Researcher: The target is a Thoeris anti-defense 2-like domain-containing protein, possibly just one domain of it, and the binder is a 68-residue minibinder.
Target sequence: MEFKKAYEALKQGYKIKREHWRGYWIKENDTITMHCKDGSVIPFLETDDIFVDLDNIVADNWVICDDIDESKLNIQTFTFGEAISNLKRGKRVQRKGWNGKNQYIELATNISYKNANNEIVNAEHDAIGNKAIAFVGTSGVQLGWLASQADMLAEDWKIVEN
Starting binder: MTLREILDRFEAYVARFIAEHAQNGAIAELRAFLRAAAVKGRRKLAEAERSGRAGEAEARRRLRDELR

Folding the sequences together gives this model.
């Protein structure tokens, strides 16, 4: 695996190594500690010879020393402010707890609708009022999603994969 | 390859990674770690270049996997 995925295991307290290593890396005291094959224990940022380990990070043969379900390693979550930034970039985002309901939010633009007199009211102009956050759920789409205090304070926001 | 070339490859990796995940705060800890590693790499490269110890022979000695 690439270092990005292996780092997620490292954050969770698992040992990671390259396939051919006898040693490993582990997160200890909010830092990465290298347990080398010679018995040396060196914090990554305190090594005298960082170039070896810069070269290791760009490698793609990382493995986890522990037996875990790798599907649990791809959970990347963020704050509500970051969720809003991702919406503006055209991403779909959801709360971690929403995942089992296929529920997400996205930025809707160029909104048009048919009124009660069968007239089309469209947004042919990119005006500020022609944008809304849409909530997509099992029962349909709600334009003008209302964030709760819990949603705004949450840090379990993630990008919808696919 | 030289120590400068090793650092340049790492910084290219970091730049690509940051560009791919610029709006993903979930990677903020990893991003901070990669940036700290790059800062230290640049400092260590400057020291090695001042001492004349940044060439291919020195890089080959440092990159031996047997120490890990």
């Amino acid at each position: 695996m690439e270092f990005k995925k292996a780092y997620e295991a490292l954050k969770q307290g698992y040992k990671i190594k390259r396939e051919h290593w006898r040693g490993y890396w582990i997160k200890e005291n909010d830092t990465i500690t290298m347990h080398c094959k010679d018995g040396s224990v060196i914090p990554f940022l305190e090594t005298d010879d960082i170039f070896v380990d810069l070269d290791n990070i760009v490698a793609d043969n990382w493995v986890i020393c522990d037996d875990i379900d790798e599907s649990k390693l791809n959970i990347q979550t963020f704050t509500f402010g970051e969720a809003i930034s991702n919406l503006k970039r055209g991403k779909r985002v959801q709360r971690k707890g929403w995942n089992g309901k296929n529920q997400y939010i996205e930025l809707a633009t160029n909104i048009s609708y048919k009124n009660a007199n069968n007239e089309i009211v469209n947004a042919e102009h990119d005006a500020i009022g022609n944008k809304a956050i849409a909530f997509v759920g099992t029962s349909g789409v709600q334009l003008g999603w209302l964030a709760s205090q819990a949603d705004m304070l949450a840090e379990d926001w993630k990008i919808v994969e696919n | 390859m030289t120590l400068r070339e090793i650092l340049d490859r790492f910084e290219a990796y970091v730049a690509r990674f940051i560009a791919e995940h610029a709006q993903n705060g979930a990677i903020a800890e990893l991003r901070a770690f990669l940036r700290a590693a790059a800062v230290k790499g640049r400092r260590k490269l400057a020291e090695a270049e001042r001492s004349g110890r940044a060439g291919e022979a020195e890089a080959r000695r440092r990159l031996r996997d047997e120490l890990r």
Everything said here about binding is estimated from modelled structures, and no experiment has tested it. The first change is Ile27Lys, early in the binder's helix 2. What does it do?

Modeller: In the starting design, the binder's Ile27 packs against the target's Gln76. The change is predicted to be plainly helpful, so Lys27 is carried forward into the parent. The new side chain still lies against Gln76 and adds a salt bridge with the target's Glu8. A likely reason is charge: lysine can pair with that acid, and isoleucine can't.

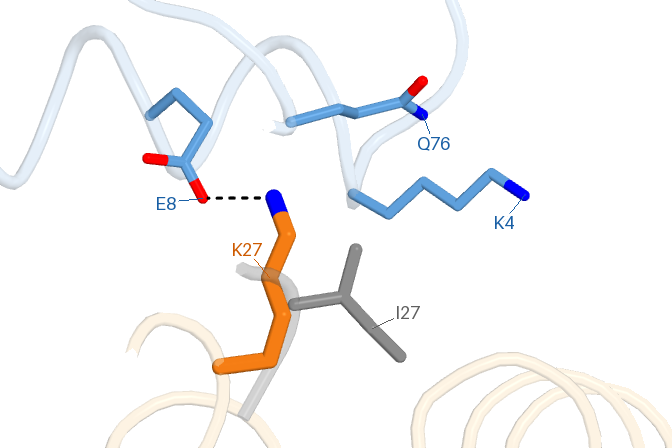
Close-up of Ile27Lys, with the old side chain in gray, the new one in orange and the target's Lys4, Glu8 and Gln76 in blue. Here and below, any dashes link polar atoms that lie close in one sampled model; the description keeps to bonds found in a majority of the models.

Researcher: The next design makes two changes, Leu3Phe/Ala37Glu. One is near the start of helix 1, the other midway along helix 2. What do those residues touch?

Modeller: Leu3 rests on the target's Phe51, and Ala37 on its Phe44. Together the changes are predicted to be very harmful, and the parent stays as it was. The model doesn't settle on a way for this binder to sit, so there are no new contacts to read. Glutamate does put a charge where small alanine met an aromatic ring, which may be part of the trouble, but the pair can't be separated.

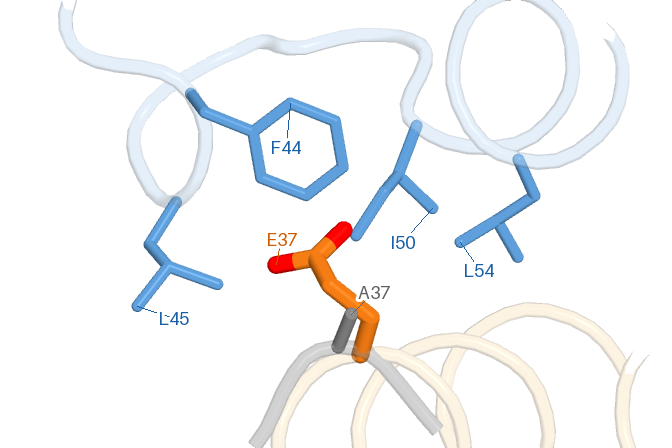
Ala37Glu laid onto the parent's pose, near the target's Phe44, Leu45, Ile50 and Leu54.

Researcher: Back to position 27, with Lys27Tyr. Can an aromatic side chain stand in for the lysine?

Modeller: In the parent, Lys27 holds the salt bridge with the target's Glu8 and touches Gln76. Tyrosine is predicted to be harmless but no improvement, so Lys27 stays. Tyr27 gives up the salt bridge, packs against the target's Lys4 and Gln76, and hydrogen-bonds to Gln76. Its ring and its polar group probably make up for the lost charge pair.

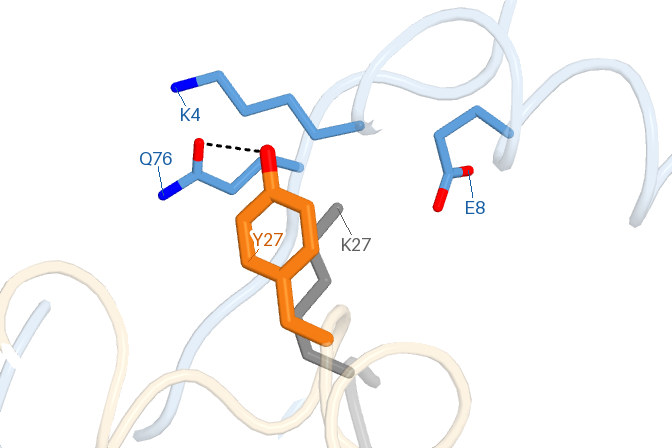
Close-up of Lys27Tyr beside the target's Lys4, Glu8 and Gln76.

Researcher: Now Leu45Gln, further along helix 2. What is Leu45 doing?

Modeller: It packs against the target's Phe51. Glutamine there is predicted to be very harmful, and the parent is kept. No dependable pose comes out, so the new contacts are unknown. The likely reason is polarity: glutamine is close to leucine in size, but its amide is a poorer match for an aromatic ring.

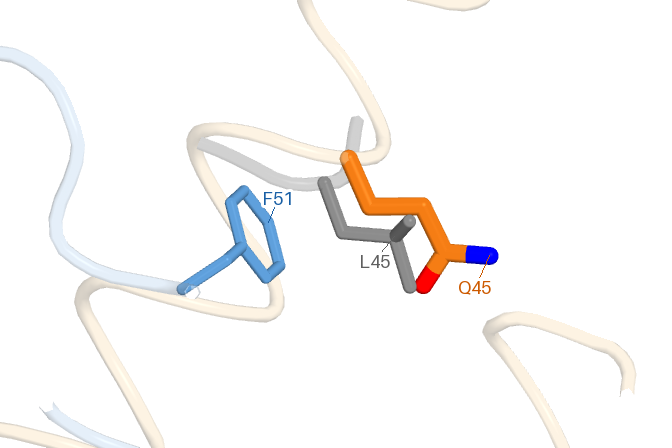
Leu45Gln laid onto the parent's pose, near the target's Phe51.

Researcher: Leu7Trp/Phe10Val changes two neighbours on helix 1, making one side chain larger and the other smaller. How does that balance out?

Modeller: In the parent, Leu7 only grazes the target's Phe51 and Leu54, while Phe10 packs against Leu54, Ile57 and Val58. The pair is predicted to be very harmful, so neither change is kept. Trp7 packs more fully on Phe51 and Leu54, but Val10 reaches only Leu54 and Asp55. The lost aromatic bulk at position 10 may matter, though this design can't separate it from the tryptophan.

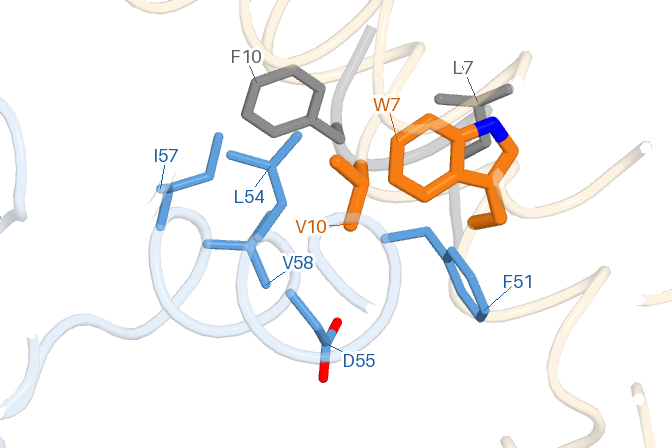
Close-up of Leu7Trp/Phe10Val beside the target's Phe51, Leu54, Asp55, Ile57 and Val58.

Researcher: Next is Glu29Trp in helix 2. What would the tryptophan replace?

Modeller: It replaces an acid with two partners: Glu29 hydrogen-bonds to the target's Tyr7 and forms a salt bridge with the target's own Lys27. The change is predicted to be very harmful, and Glu29 remains. The model finds no reliable placement for this design. Tryptophan is bulky and uncharged, so it can't replace the salt bridge, which probably counts against it.

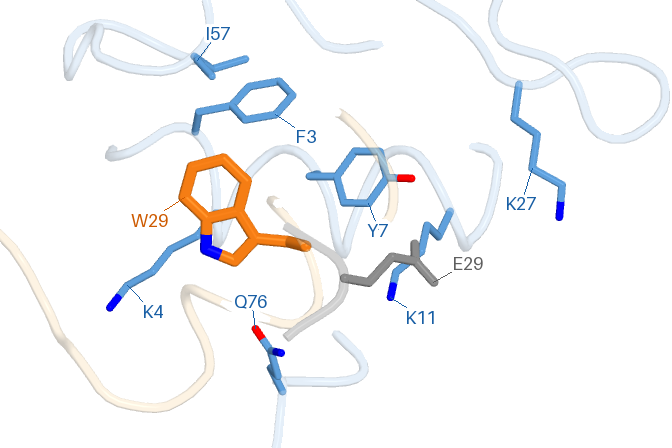
Close-up of Glu29Trp near the target's Phe3, Lys4, Tyr7, Lys11, Lys27, Ile57 and Gln76.

Researcher: What if the same tryptophan comes with a second change, as Glu29Trp/Lys44Gln?

Modeller: Lys44, later in helix 2, lies along the target's Ile50 and Phe51. The pair is predicted to be plainly harmful, though less so than Trp29 alone, and the parent doesn't change. This time there is a pose: Trp29 packs around the target's Tyr7, Lys27 and Ile32 and hydrogen-bonds to Asp30, while Gln44 hydrogen-bonds to the backbone of Asp48 and Ile50. The salt bridge from position 29 is still missing, which may explain why the new contacts don't make up the deficit.

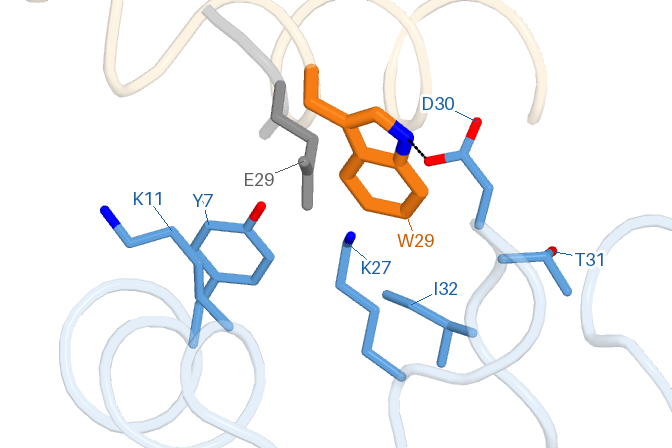
Close-up of Glu29Trp from the paired design, beside the target's Tyr7, Lys11, Lys27, Asp30, Thr31 and Ile32.

Researcher: Phe17His swaps one ring for another on helix 1. Does the smaller, more polar ring serve?

Modeller: Phe17 packs against the target's Lys4. Histidine is predicted to be plainly harmful, so Phe17 stays. His17 still touches Lys4, so that contact doesn't account for the result. Elsewhere, Glu29 loses its hydrogen bond to the target's Tyr7, and the binder's Gly25 loses its backbone hydrogen bond to Glu82. A smaller, less greasy ring may hold this area less firmly, but that is a tentative reading.

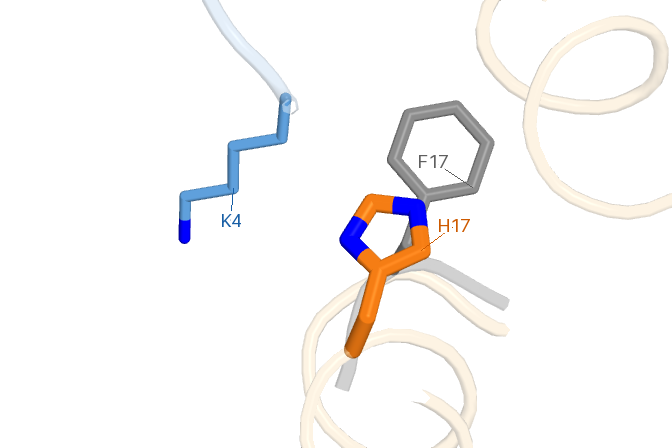
Close-up of Phe17His beside the target's Lys4.

Researcher: Leu67Ala trims a side chain near the end of helix 3. Is there much there to lose?

Modeller: Not much: Leu67 only brushes the target's Lys37. The change is predicted to be harmless, with no gain, so the parent keeps leucine. Ala67 still sits against Lys37. So little rests on this side chain that its size probably matters little.

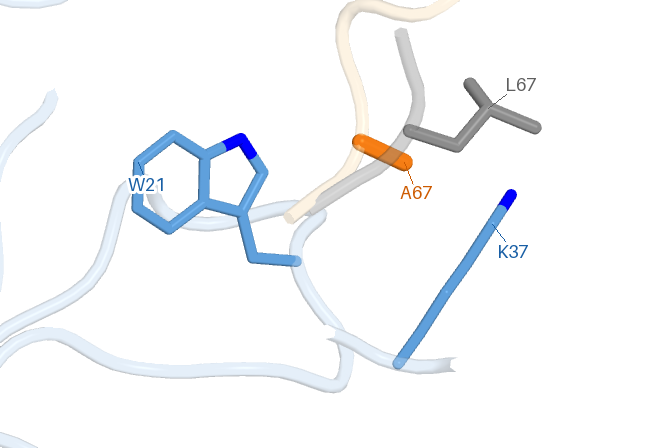
Close-up of Leu67Ala beside the target's Trp21 and Lys37.

Researcher: Then Leu7Val/Leu67Tyr, which trims helix 1 and enlarges the same spot on helix 3?

Modeller: Both leucines make only light contact, Leu7 with the target's Phe51 and Leu54, and Leu67 with Lys37. The pair is predicted to be harmless, and the parent carries on unchanged. Val7 packs on Phe51, and Tyr67 skims Cys36 and Lys37. Valine is still greasy, which probably suits Phe51 well enough.

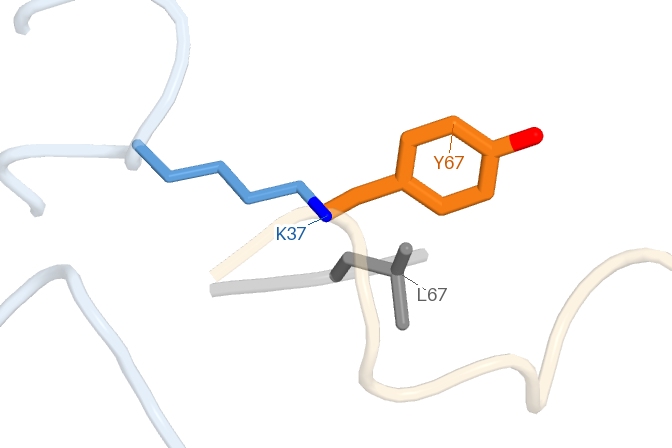
Close-up of Leu67Tyr from the paired design, beside the target's Lys37.

Researcher: Tyr13Met, midway along helix 1, removes a ring and a hydroxyl. What do they do in the parent?

Modeller: Tyr13 hydrogen-bonds to the backbone of the target's Lys4 and packs on Ile57 and Val58. Methionine is predicted to be harmless, neither better nor worse, so Tyr13 remains. Met13 keeps just a light touch on Ile57. The contacts look poorer, and they don't explain why the prediction holds steady.

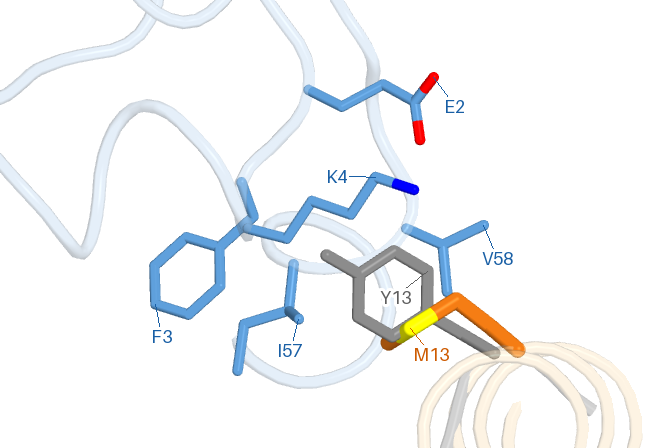
Close-up of Tyr13Met beside the target's Glu2, Phe3, Lys4, Ile57 and Val58.

Researcher: Glu29Asp/Leu67Gly returns to two positions already seen. Does a shorter acid still reach?

Modeller: It does. Glu29's partners are the target's Tyr7 and Lys27, and Leu67 barely meets Lys37. The pair is predicted to be harmless, and the parent is retained. Asp29 keeps both the hydrogen bond to Tyr7 and the salt bridge with the target's Lys27, while Gly67 makes only faint contact with Trp21 and Lys37. Keeping the negative charge at position 29 is the likely reason.

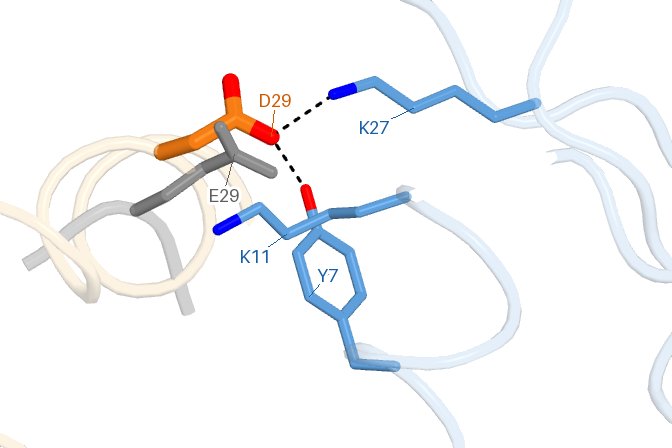
Close-up of Glu29Asp from the paired design, beside the target's Tyr7, Lys11 and Lys27.

Researcher: Leu30Glu/Arg61Leu puts a charge into helix 2 and takes one out of helix 3. What do the old residues hold?

Modeller: Leu30 packs on the target's Phe3, Lys4 and Tyr7, while Arg61 has no steady contact with the target. Together the changes are predicted to be plainly helpful, and both go into the new parent. Glu30 lies against Lys4 and Tyr7, though uncomfortably near the like-charged Glu8. Leu61 packs on Phe51 and Val52, and the binder's Arg60 takes over from Arg62 the salt bridge with Asp49. Greasy Leu61 meeting a greasy patch is a plausible reason, but the credit can't be divided.

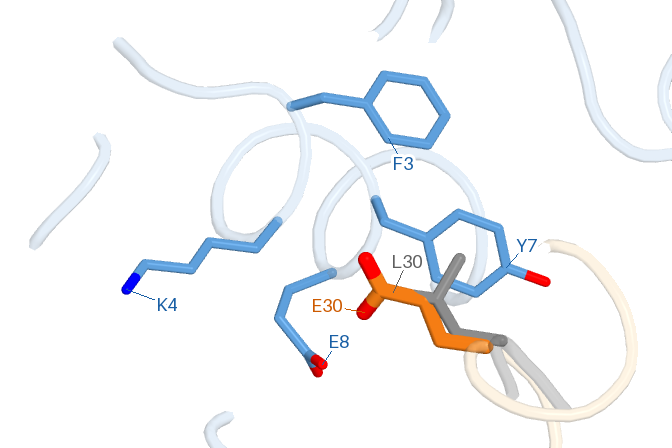
Close-up of Leu30Glu from the paired design, beside the target's Phe3, Lys4, Tyr7 and Glu8.

Researcher: With that parent, Asn24Asp/Lys44Arg changes the loop before helix 2 and a basic residue late in that helix. What happens?

Modeller: Asn24 lightly touches the target's Phe78, Glu82, Asn86 and Ile159, and Lys44 lies on Ile50 and Phe51. The pair is predicted to be harmless, so the parent stands. Asp24 barely meets Arg89. Arg44 keeps its packing and adds a salt bridge with Asp48, but backbone hydrogen bonds from Gly25 to Glu82 and from the Lys40 side chain to Thr47 disappear. Those gains and losses may roughly cancel.

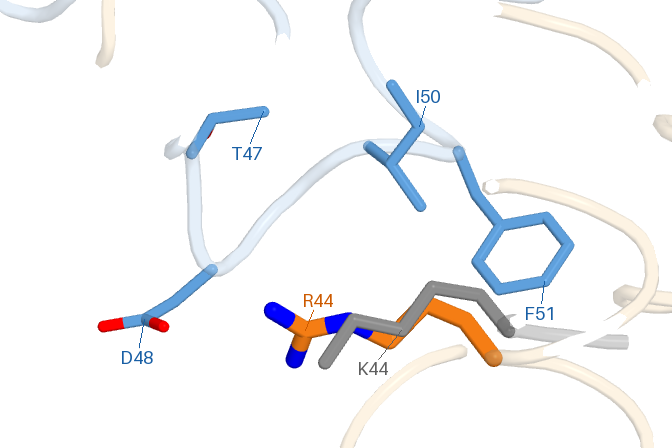
Close-up of Lys44Arg from the design with Asn24Asp, beside the target's Thr47, Asp48, Ile50 and Phe51.

Researcher: And the same arginine with a different partner, Lys44Arg/Asp65Asn?

Modeller: Asp65, on helix 3, hydrogen-bonds to the target's His20, and Lys44 is as before. This pair too is predicted to be harmless, with nothing carried forward. Arg44 again pairs with Asp48. Asn65 leaves His20, packs on Val52 and hydrogen-bonds to Asn56. One polar contact replacing another may be why little changes.

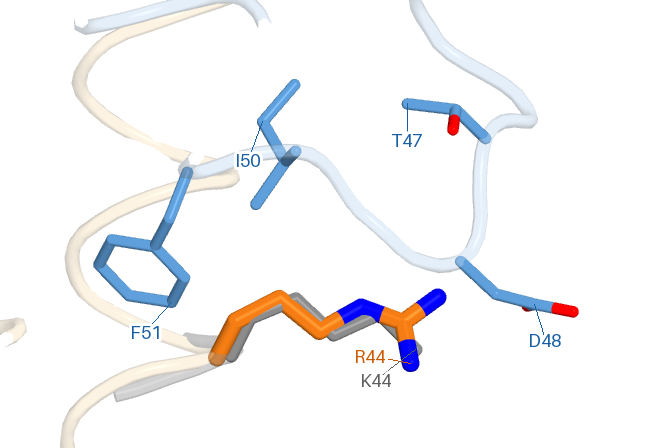
Close-up of Lys44Arg from the design with Asp65Asn, beside the target's Thr47, Asp48, Ile50 and Phe51.

Researcher: What about Ala26Gln, at the start of helix 2?

Modeller: Ala26 packs on the target's Gln76, and its backbone hydrogen-bonds to Lys11. Glutamine is predicted to be harmless, and the parent keeps alanine. Gln26 retains both contacts, while the binder's Gln23 no longer packs on Arg89. The longer side chain brings no new partner, which fits the flat result.

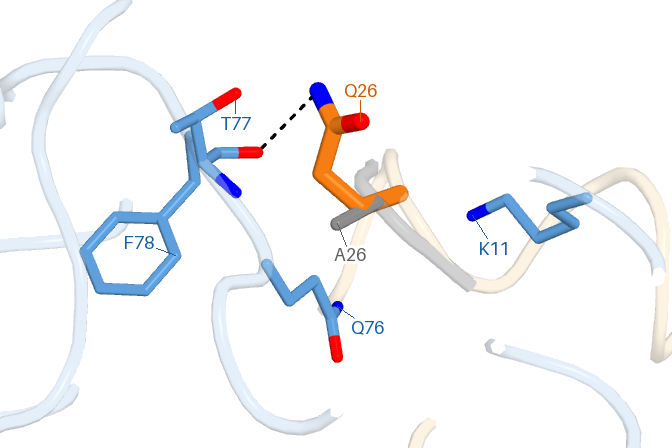
Close-up of Ala26Gln beside the target's Lys11, Gln76, Thr77 and Phe78.

Researcher: So which design is best overall?

Modeller: The parent carrying Ile27Lys/Leu30Glu/Arg61Leu, which is predicted to be a large improvement on the start.
Final binder: MTLREILDRFEAYVARFIAEHAQNGAKAEERAFLRAAAVKGRRKLAEAERSGRAGEAEARLRLRDELR

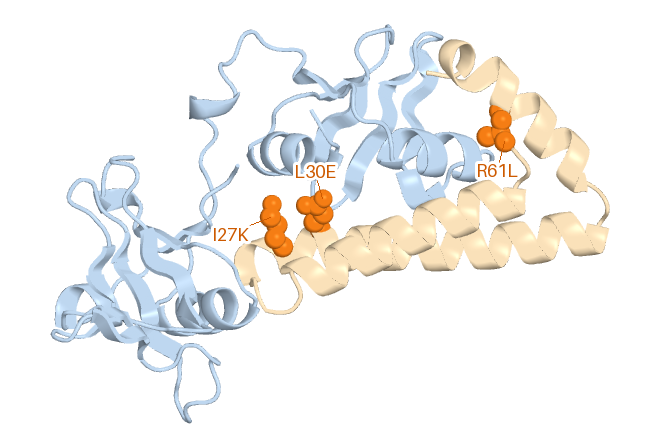
The whole final complex, with the target in pale blue, the binder in pale orange and the side chains that differ from the start as orange spheres.

Researcher: What does this target want from a binder?

Modeller: The predictions favor a greasy face with charges placed around it. Leu45 should stay greasy against the target's Phe51. Phe10 and Phe33 fill the patch around Leu54, Ile57 and Phe44. Phe10's bulk looks worth keeping, though it was only tested alongside another change, and Phe33 was never varied. Phe17 is favored over histidine, for reasons the contacts leave unclear.

Position 29 wants an acid facing the target's Tyr7 and Lys27: aspartate serves in a paired design, while tryptophan does poorly both times. Position 27 favors a side chain with a polar end, either lysine for Glu8 or tyrosine for Gln76. Position 44 accepts arginine as well as lysine. Glu30 and Leu61 are favored as a pair, their separate shares unknown.

Positions 13, 26 and 67 look forgiving. What the predictions advise against is a polar side chain at 45 or a bulky, uncharged one at 29, and they urge caution about a charge at 37, where the evidence comes from a double change.